Mutating a minibinder against a CREG-like beta-barrel protein

The target is a CREG-like beta-barrel domain-containing protein from Betaproteobacteria.

Target sequence: MTPAHAQLLRDLLHTQQVAALGTLHQGQPYVSMVPFARRPGGTDFIIHVSQLAAHTKDMQTHPSVSLLVMALSTPEVMAQETARITVQGEALQLARDTSEYAAARAAYLARFPQSEPMFGFADFWLFAIVPEAIRFVGGFAQATTISPETFARLLVES

Starting binder sequence: GEEERREDLEITKRALRILRENGVKNWAFLKQIVDMALDAAGGDFSEESQELAEEFFEYEDDSGDLDDEEYEEIYDIMEEFIDDLLR

Predicted complex (target, then binder):
Amino acid sequence: MTPAHAQLLRDLLHTQQVAALGTLHQGQPYVSMVPFARRPGGTDFIIHVSQLAAHTKDMQTHPSVSLLVMALSTPEVMAQETARITVQGEALQLARDTSEYAAARAAYLARFPQSEPMFGFADFWLFAIVPEAIRFVGGFAQATTISPETFARLLVES
Amino acid sequence: GEEERREDLEITKRALRILRENGVKNWAFLKQIVDMALDAAGGDFSEESQELAEEFFEYEDDSGDLDDEEYEEIYDIMEEFIDDLLR
């Protein structure tokens, strides 16, 4: 992966605020939209989701998930050329009385300060999505499979 | 059951009011509340509820934040939507 491709990946994750989240819903694929933050110094994706939402119950039942983060399409860019990242991983529900929860909350609020009131809701949970396989498409014919270790190194680069 | 459904919708309504009181304008978070309401309702909607949901989705914006006029209209629509589901 070139320095330019690594920067495209970082730019994508910086500019896009929402991901498509894939879960298993009663044994069937289900896709929903979630705002996300990233754990500083790590690879985890942080989401803050309602217990009432289907995807939350899905993750509690079966933690295997996927995320798609994709740049917005323009009339000048074909969909298959649009920068995007697919992450396959495991969703871990964070217990509120832990340092892991506090760090994830801080990361989420750093990205979404307006969401602070939602942390007062008893029915919302933080999940950390831990990547196990990453595929990045930076443009035409630019698909790369990335290990979690390589992903961590790429995210530290500034 | 119906009692659980109503409890979930009341929780959703309270969440919406708290976001409104705090001036939350970001579309993605407002959509999370709509998704909560849709999931709590269980998929059976009156024609009126379907029309309110459609009106809500007309406010989708690529920028992610609603302007001040859209803000008041969308919260009014969302409150009416949840109230209709509670009826």

All structures and binding outcomes here come from computation, and none has been measured.

1. How does A to I at position 28 of the binder rate as a change to binding? It is predicted to be beneficial. In the binder's second helix, A28 only grazes the target's V18, M33 and P35, whereas I28 rests firmly against V18 and P35. The larger, branched side chain probably fills nonpolar space that a methyl group leaves open. Although the binder's L19 loses contact with the target's M118, this variant becomes the incumbent, the best design so far and the base for the next mutation.

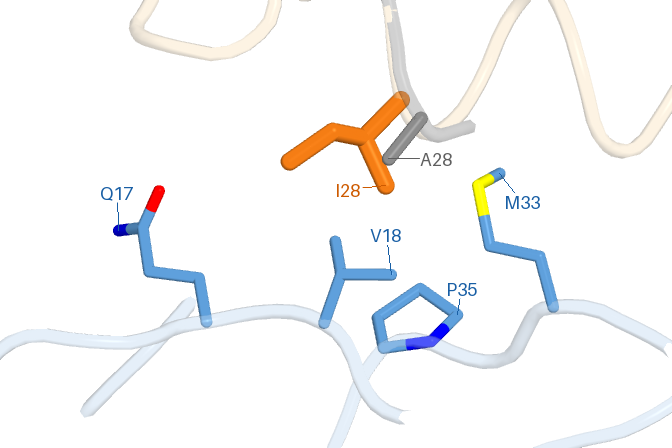
A to I at binder position 28 beside target Q17, V18, M33 and P35, with the old side chain gray, the new one orange and target residues blue. Dashes in these pictures mark polar contacts in a single prediction; a bond that most other predictions lack is treated as absent in the text.

2. Is F to W at position 29 good or bad news for binding? It is very bad news, by prediction. F29, also in the second helix, nestles among the target's P35, F112, S115 and M118. With tryptophan, the binder has no reliable modelled placement, so there are no new contacts to read. The double ring may be too large for this site. The incumbent keeps F29.

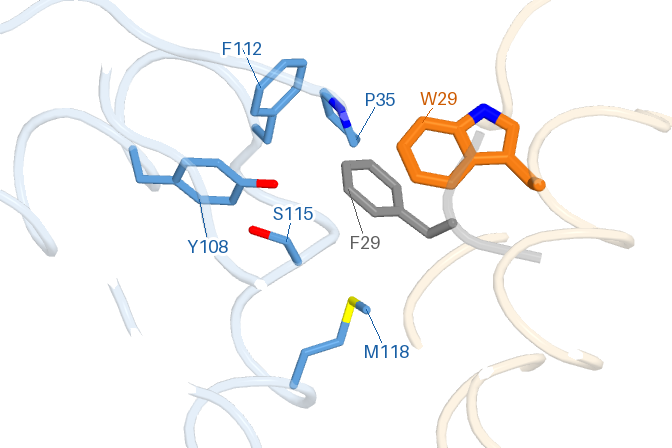
F to W at position 29, laid onto the earlier design's pose, with target P35, Y108, F112, S115 and M118.

3. How would F to Y at position 29 change the interaction with the target? It is expected to weaken it greatly. Tyrosine adds only a hydroxyl to the ring that meets the target's P35, F112, S115 and M118, yet the binder's position again becomes uncertain. That hydroxyl needs both room and a hydrogen-bond partner, and this largely nonpolar pocket may not offer them. The incumbent stands.

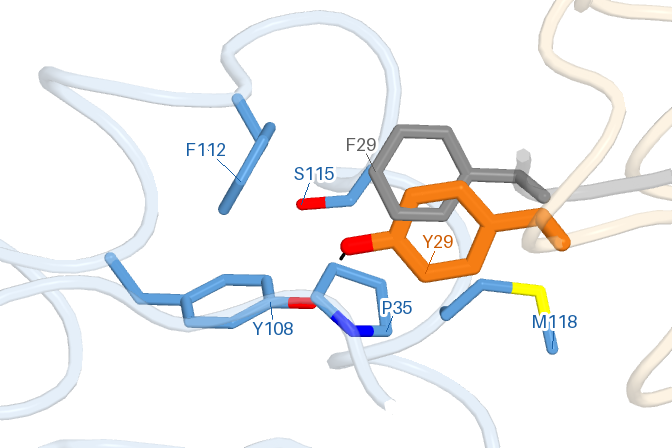
F to Y at position 29, with target P35, Y108, F112, S115 and M118.

4. Is the effect of V to replace F, that is, F to V at position 29, positive, negative or null for affinity? The predicted effect is strongly negative. No dependable pose emerges. Valine is nonpolar but probably too short to span the pocket between the target's P35, F112 and M118. Since larger, more polar and smaller replacements all fare badly, the site appears to select for phenylalanine's particular shape, and F29 stays.

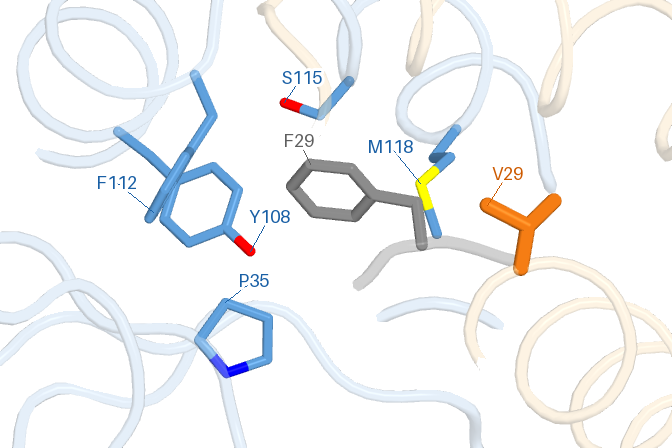
F to V at position 29, laid onto the earlier design's pose, with target P35, Y108, F112, S115 and M118.

5. Does the variant with V to A at position 24 gain or lose affinity? It is predicted to lose affinity. V24 lies in the loop between the binder's first two helices and brushes the target's Q114 and P117, while alanine brushes only Q114. The binder's L19 also shifts from the target's F121 to M118. Valine may therefore help seat the loop and the neighbouring helix despite its light contacts. The incumbent is unchanged.

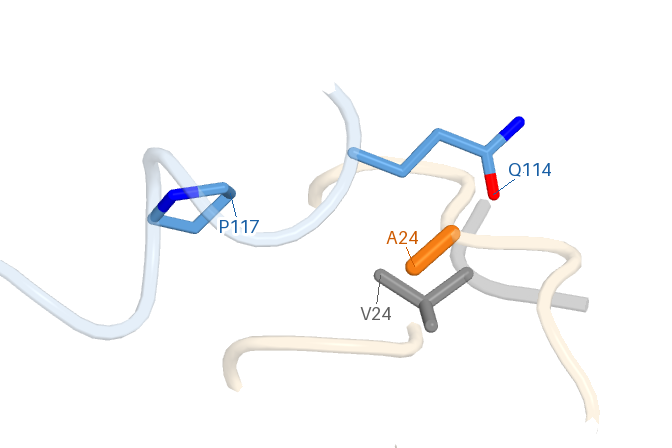
V to A at position 24, with target Q114 and P117.

6. Is Q to S at position 32 favourable or unfavourable for binding? It is computed to be highly unfavourable. Q32 reaches from the second helix to hydrogen-bond with the backbone of H48, in a target strand. The serine variant cannot be placed with confidence. Serine can form hydrogen bonds too, but is probably too short to make this one. Q32 is retained.

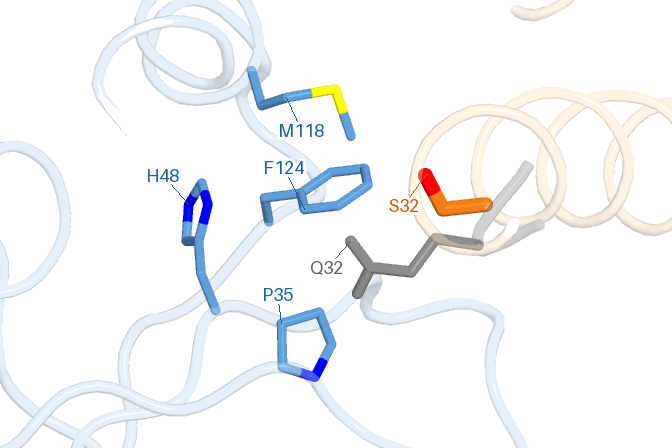
Q to S at position 32, with target P35, H48, M118 and F124.

7. How does M to L at position 36 rate as a change to binding? It is beneficial in the prediction. M36, a turn further along the second helix, lies against the target's S50 and F124. Leucine keeps these contacts and adds L52 and A53 in the adjoining target loop. Its forked end seems to cover this patch better than methionine's flexible, unbranched chain. The variant becomes the incumbent.

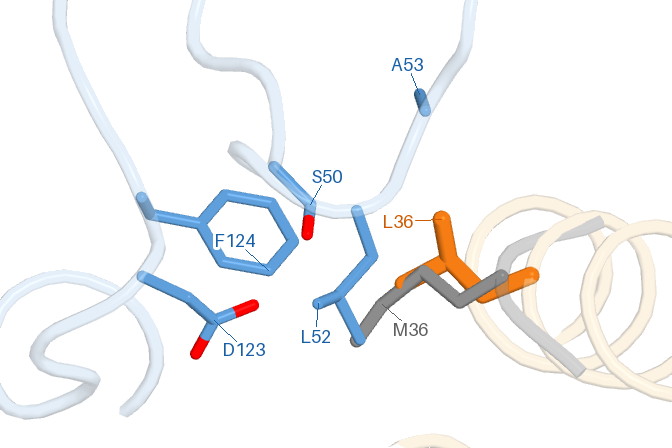
M to L at position 36, with target S50, L52, A53, D123 and F124.

8. Is I to T at position 18 good or bad news for binding? It is predicted to be good news. Both side chains extend from the first helix to meet the target's F121, and the only other contact change is the loss of a hydrogen bond from the binder's D65 to the target's Q114. The contacts do not explain the gain, though they show that a smaller, more polar residue can still reach F121. T18 joins the incumbent.

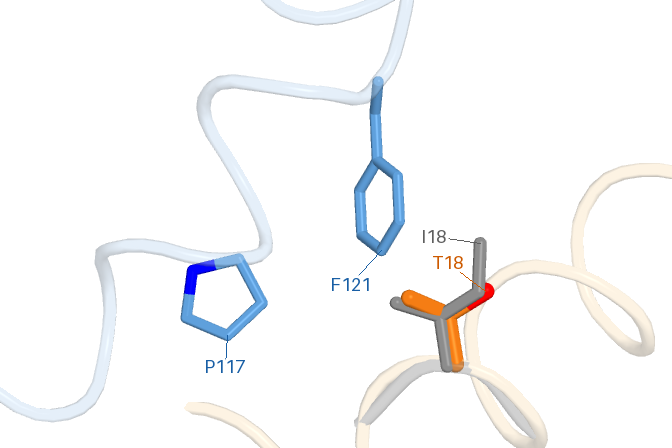
I to T at position 18, with target P117 and F121.

9. How would Q to W at position 32 change the interaction? It would weaken it severely, according to the prediction. In the incumbent, Q32 leans against the target's P35 as well as bonding to the H48 backbone. Tryptophan leaves the binder without a trustworthy pose. Taken with the serine result, this suggests that the site needs a slender side chain with a polar tip at the right distance. The incumbent stands.

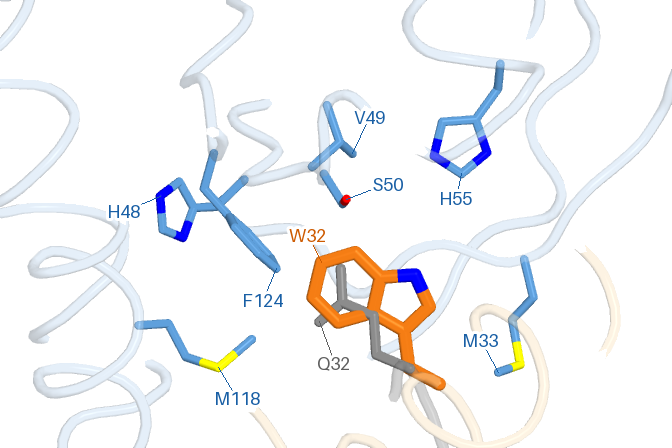
Q to W at position 32, with target M33, H48, V49, S50, H55, M118 and F124.

10. With L36 and T18 now in place, is the effect of F to W at position 29 positive, negative or null? The computed effect is strongly negative. Here F29 contacts the target's F112, S115 and M118, while W29 keeps F112 and S115, gains P35 and Y108, and loses M118. Elsewhere, the binder's K25 loses its backbone hydrogen bond to the target's Q114, its I28 leaves Q17, and its L19 trades F121 for M118. The larger ring seems to fit only by displacing its neighbours, so the incumbent keeps F29.

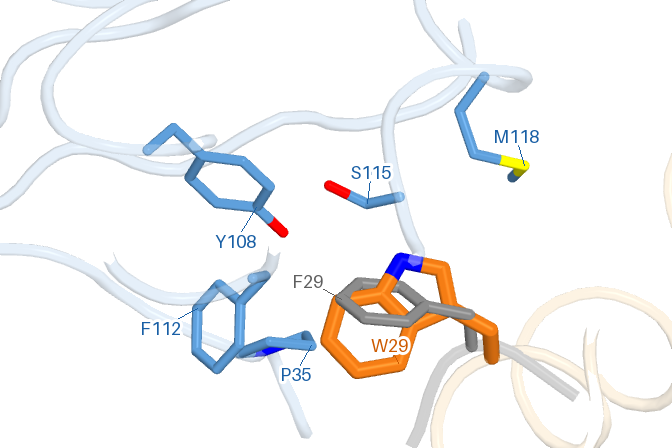
F to W at position 29, with target P35, Y108, F112, S115 and M118.

11. Does the variant with L to V at position 19 gain or lose affinity? It loses a great deal of predicted affinity. L19, in the first helix, presses against the target's F121, whereas valine merely skims M118. The binder's L36 also loses contact with the target's F124. Leucine's extra reach probably helps both helices settle against these aromatic residues, and valine is less suited to a helix besides. L19 stays.

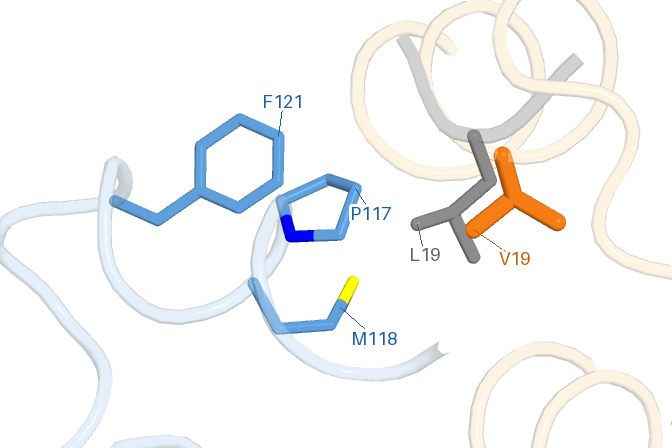
L to V at position 19, with target P117, M118 and F121.

12. Is N to K at position 22 favourable or unfavourable for binding? Neither, as it looks about neutral in the prediction. At the end of the first helix, asparagine and lysine both lie against the target's P117. That contact apparently needs neither side chain's polar tip, and the new charge finds no steady partner. The incumbent keeps N22.

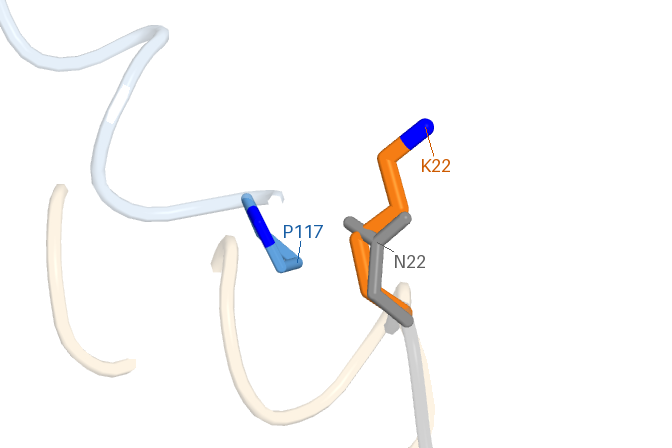
N to K at position 22, with target P117.

13. How does D to F at position 39 rate as a change to binding? It is predicted to be harmful. D39, in the second helix, makes only glancing contact with the target's Y30, A53 and A54. Phenylalanine settles against A54, and the hydrogen bond from the binder's D65 to the target's Q114 returns, so the contacts alone do not account for the loss. One possibility is that a large nonpolar ring remains too exposed here. D39 is retained.

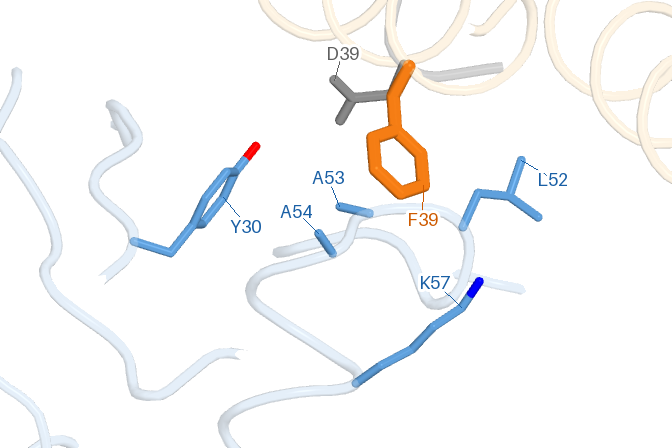
D to F at position 39, with target Y30, L52, A53, A54 and K57.

14. Are I to N at position 28 and D to W at position 39, made together, good or bad news for binding? They are predicted to be very bad news. The incumbent's I28 sits against the target's Q17, V18 and P35, and its D39 lightly touches Y30, A53 and A54, but the double variant has no reliable pose. Asparagine brings a polar group to a mostly nonpolar patch, and tryptophan puts bulk where phenylalanine already fared poorly. Either or both could be responsible, and neither is carried forward.

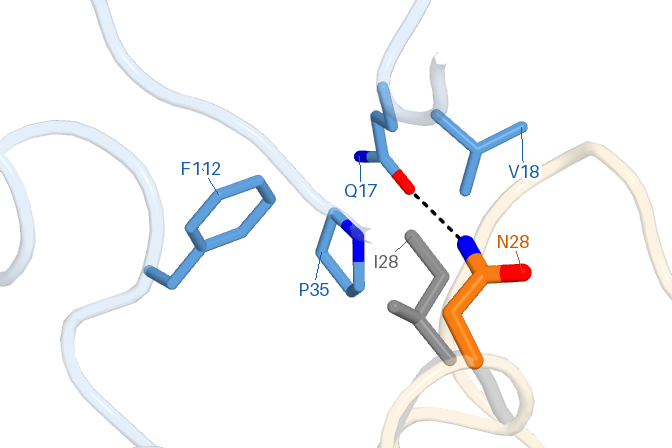
I to N at position 28, with target Q17, V18, P35 and F112.

15. How would A to K at position 15, together with V to L at position 34, change the interaction? The pair is expected to strengthen it. In the first helix, A15 contacts only the target's F121. Lysine keeps that contact, adds F124 and forms a salt bridge with D123, its hydrocarbon stem suiting the rings and its charged tip the acid. Position 34, in the second helix, has no lasting target contact with either side chain, and the binder's D8 loses touch with the target's L52. K15 offers the more visible explanation, but neither mutation is tested alone. Both enter the incumbent.

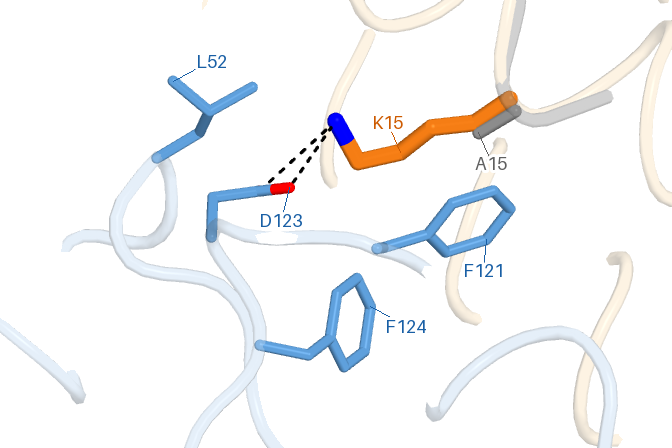
A to K at position 15, with target L52, F121, D123 and F124.

16. With K15 and L34 present, is the effect of N to K at position 22 positive, negative or null? The predicted effect is essentially null. Lysine again takes over asparagine's contact with the target's P117 and adds nothing, which suggests that this position tolerates a change in length and charge. The incumbent keeps N22.

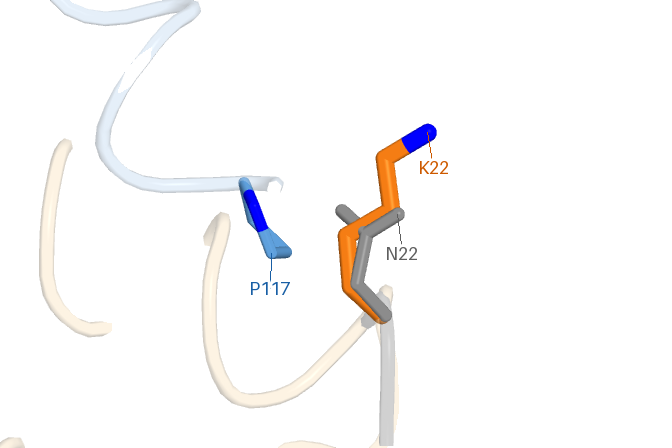
N to K at position 22, with target P117.

17. Does the variant with R to H at position 17 gain or lose affinity? Neither, as predicted affinity is about the same. Although position 17 lies in the first helix next to T18, neither arginine nor histidine makes steady contact with the target, which probably explains the indifference. The incumbent stands.

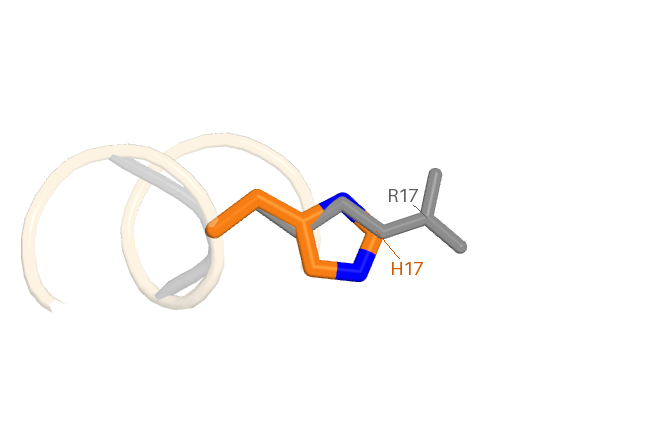
R to H at position 17, with no target residue close enough to be drawn.

The best design overall is the incumbent from variant 15, carrying A to K at position 15, I to T at position 18, A to I at position 28, V to L at position 34 and M to L at position 36. It is predicted to bind far better than the starting design, and its interface is modelled with confidence.

Final binder sequence: GEEERREDLEITKRKLRTLRENGVKNWIFLKQILDLALDAAGGDFSEESQELAEEFFEYEDDSGDLDDEEYEEIYDIMEEFIDDLLR

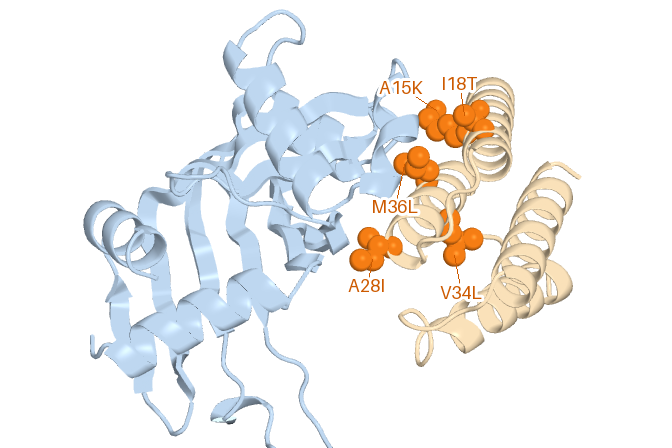
The whole final complex, with the target pale blue, the binder pale orange and side chains that differ from the start as orange spheres.

What does this target want from a binder? On the binder's second helix, the predictions favour phenylalanine at position 29, in the pocket formed by the target's P35, Y108, F112, S115 and M118, and glutamine at position 32, reaching the target's H48 backbone. Around these they favour branched nonpolar side chains: isoleucine at 28 against the target's Q17, V18 and P35, and leucine at 36 against S50, L52, A53 and F124.

On the first helix, they favour leucine at 19 and threonine at 18 against the target's F121, and lysine at 15 beside F121, F124 and D123, with the caveat that K15 is only seen together with L34. The binder's I11 covers the target's L52, while its loop sets V24 against P117 and bonds to Q114 through the K25 backbone. Positions 17 and 22 tolerate the replacements tried. The predictions argue against tryptophan, tyrosine or valine at 29, serine or tryptophan at 32, shorter side chains at 19 or 24, and a bulky aromatic residue at 39.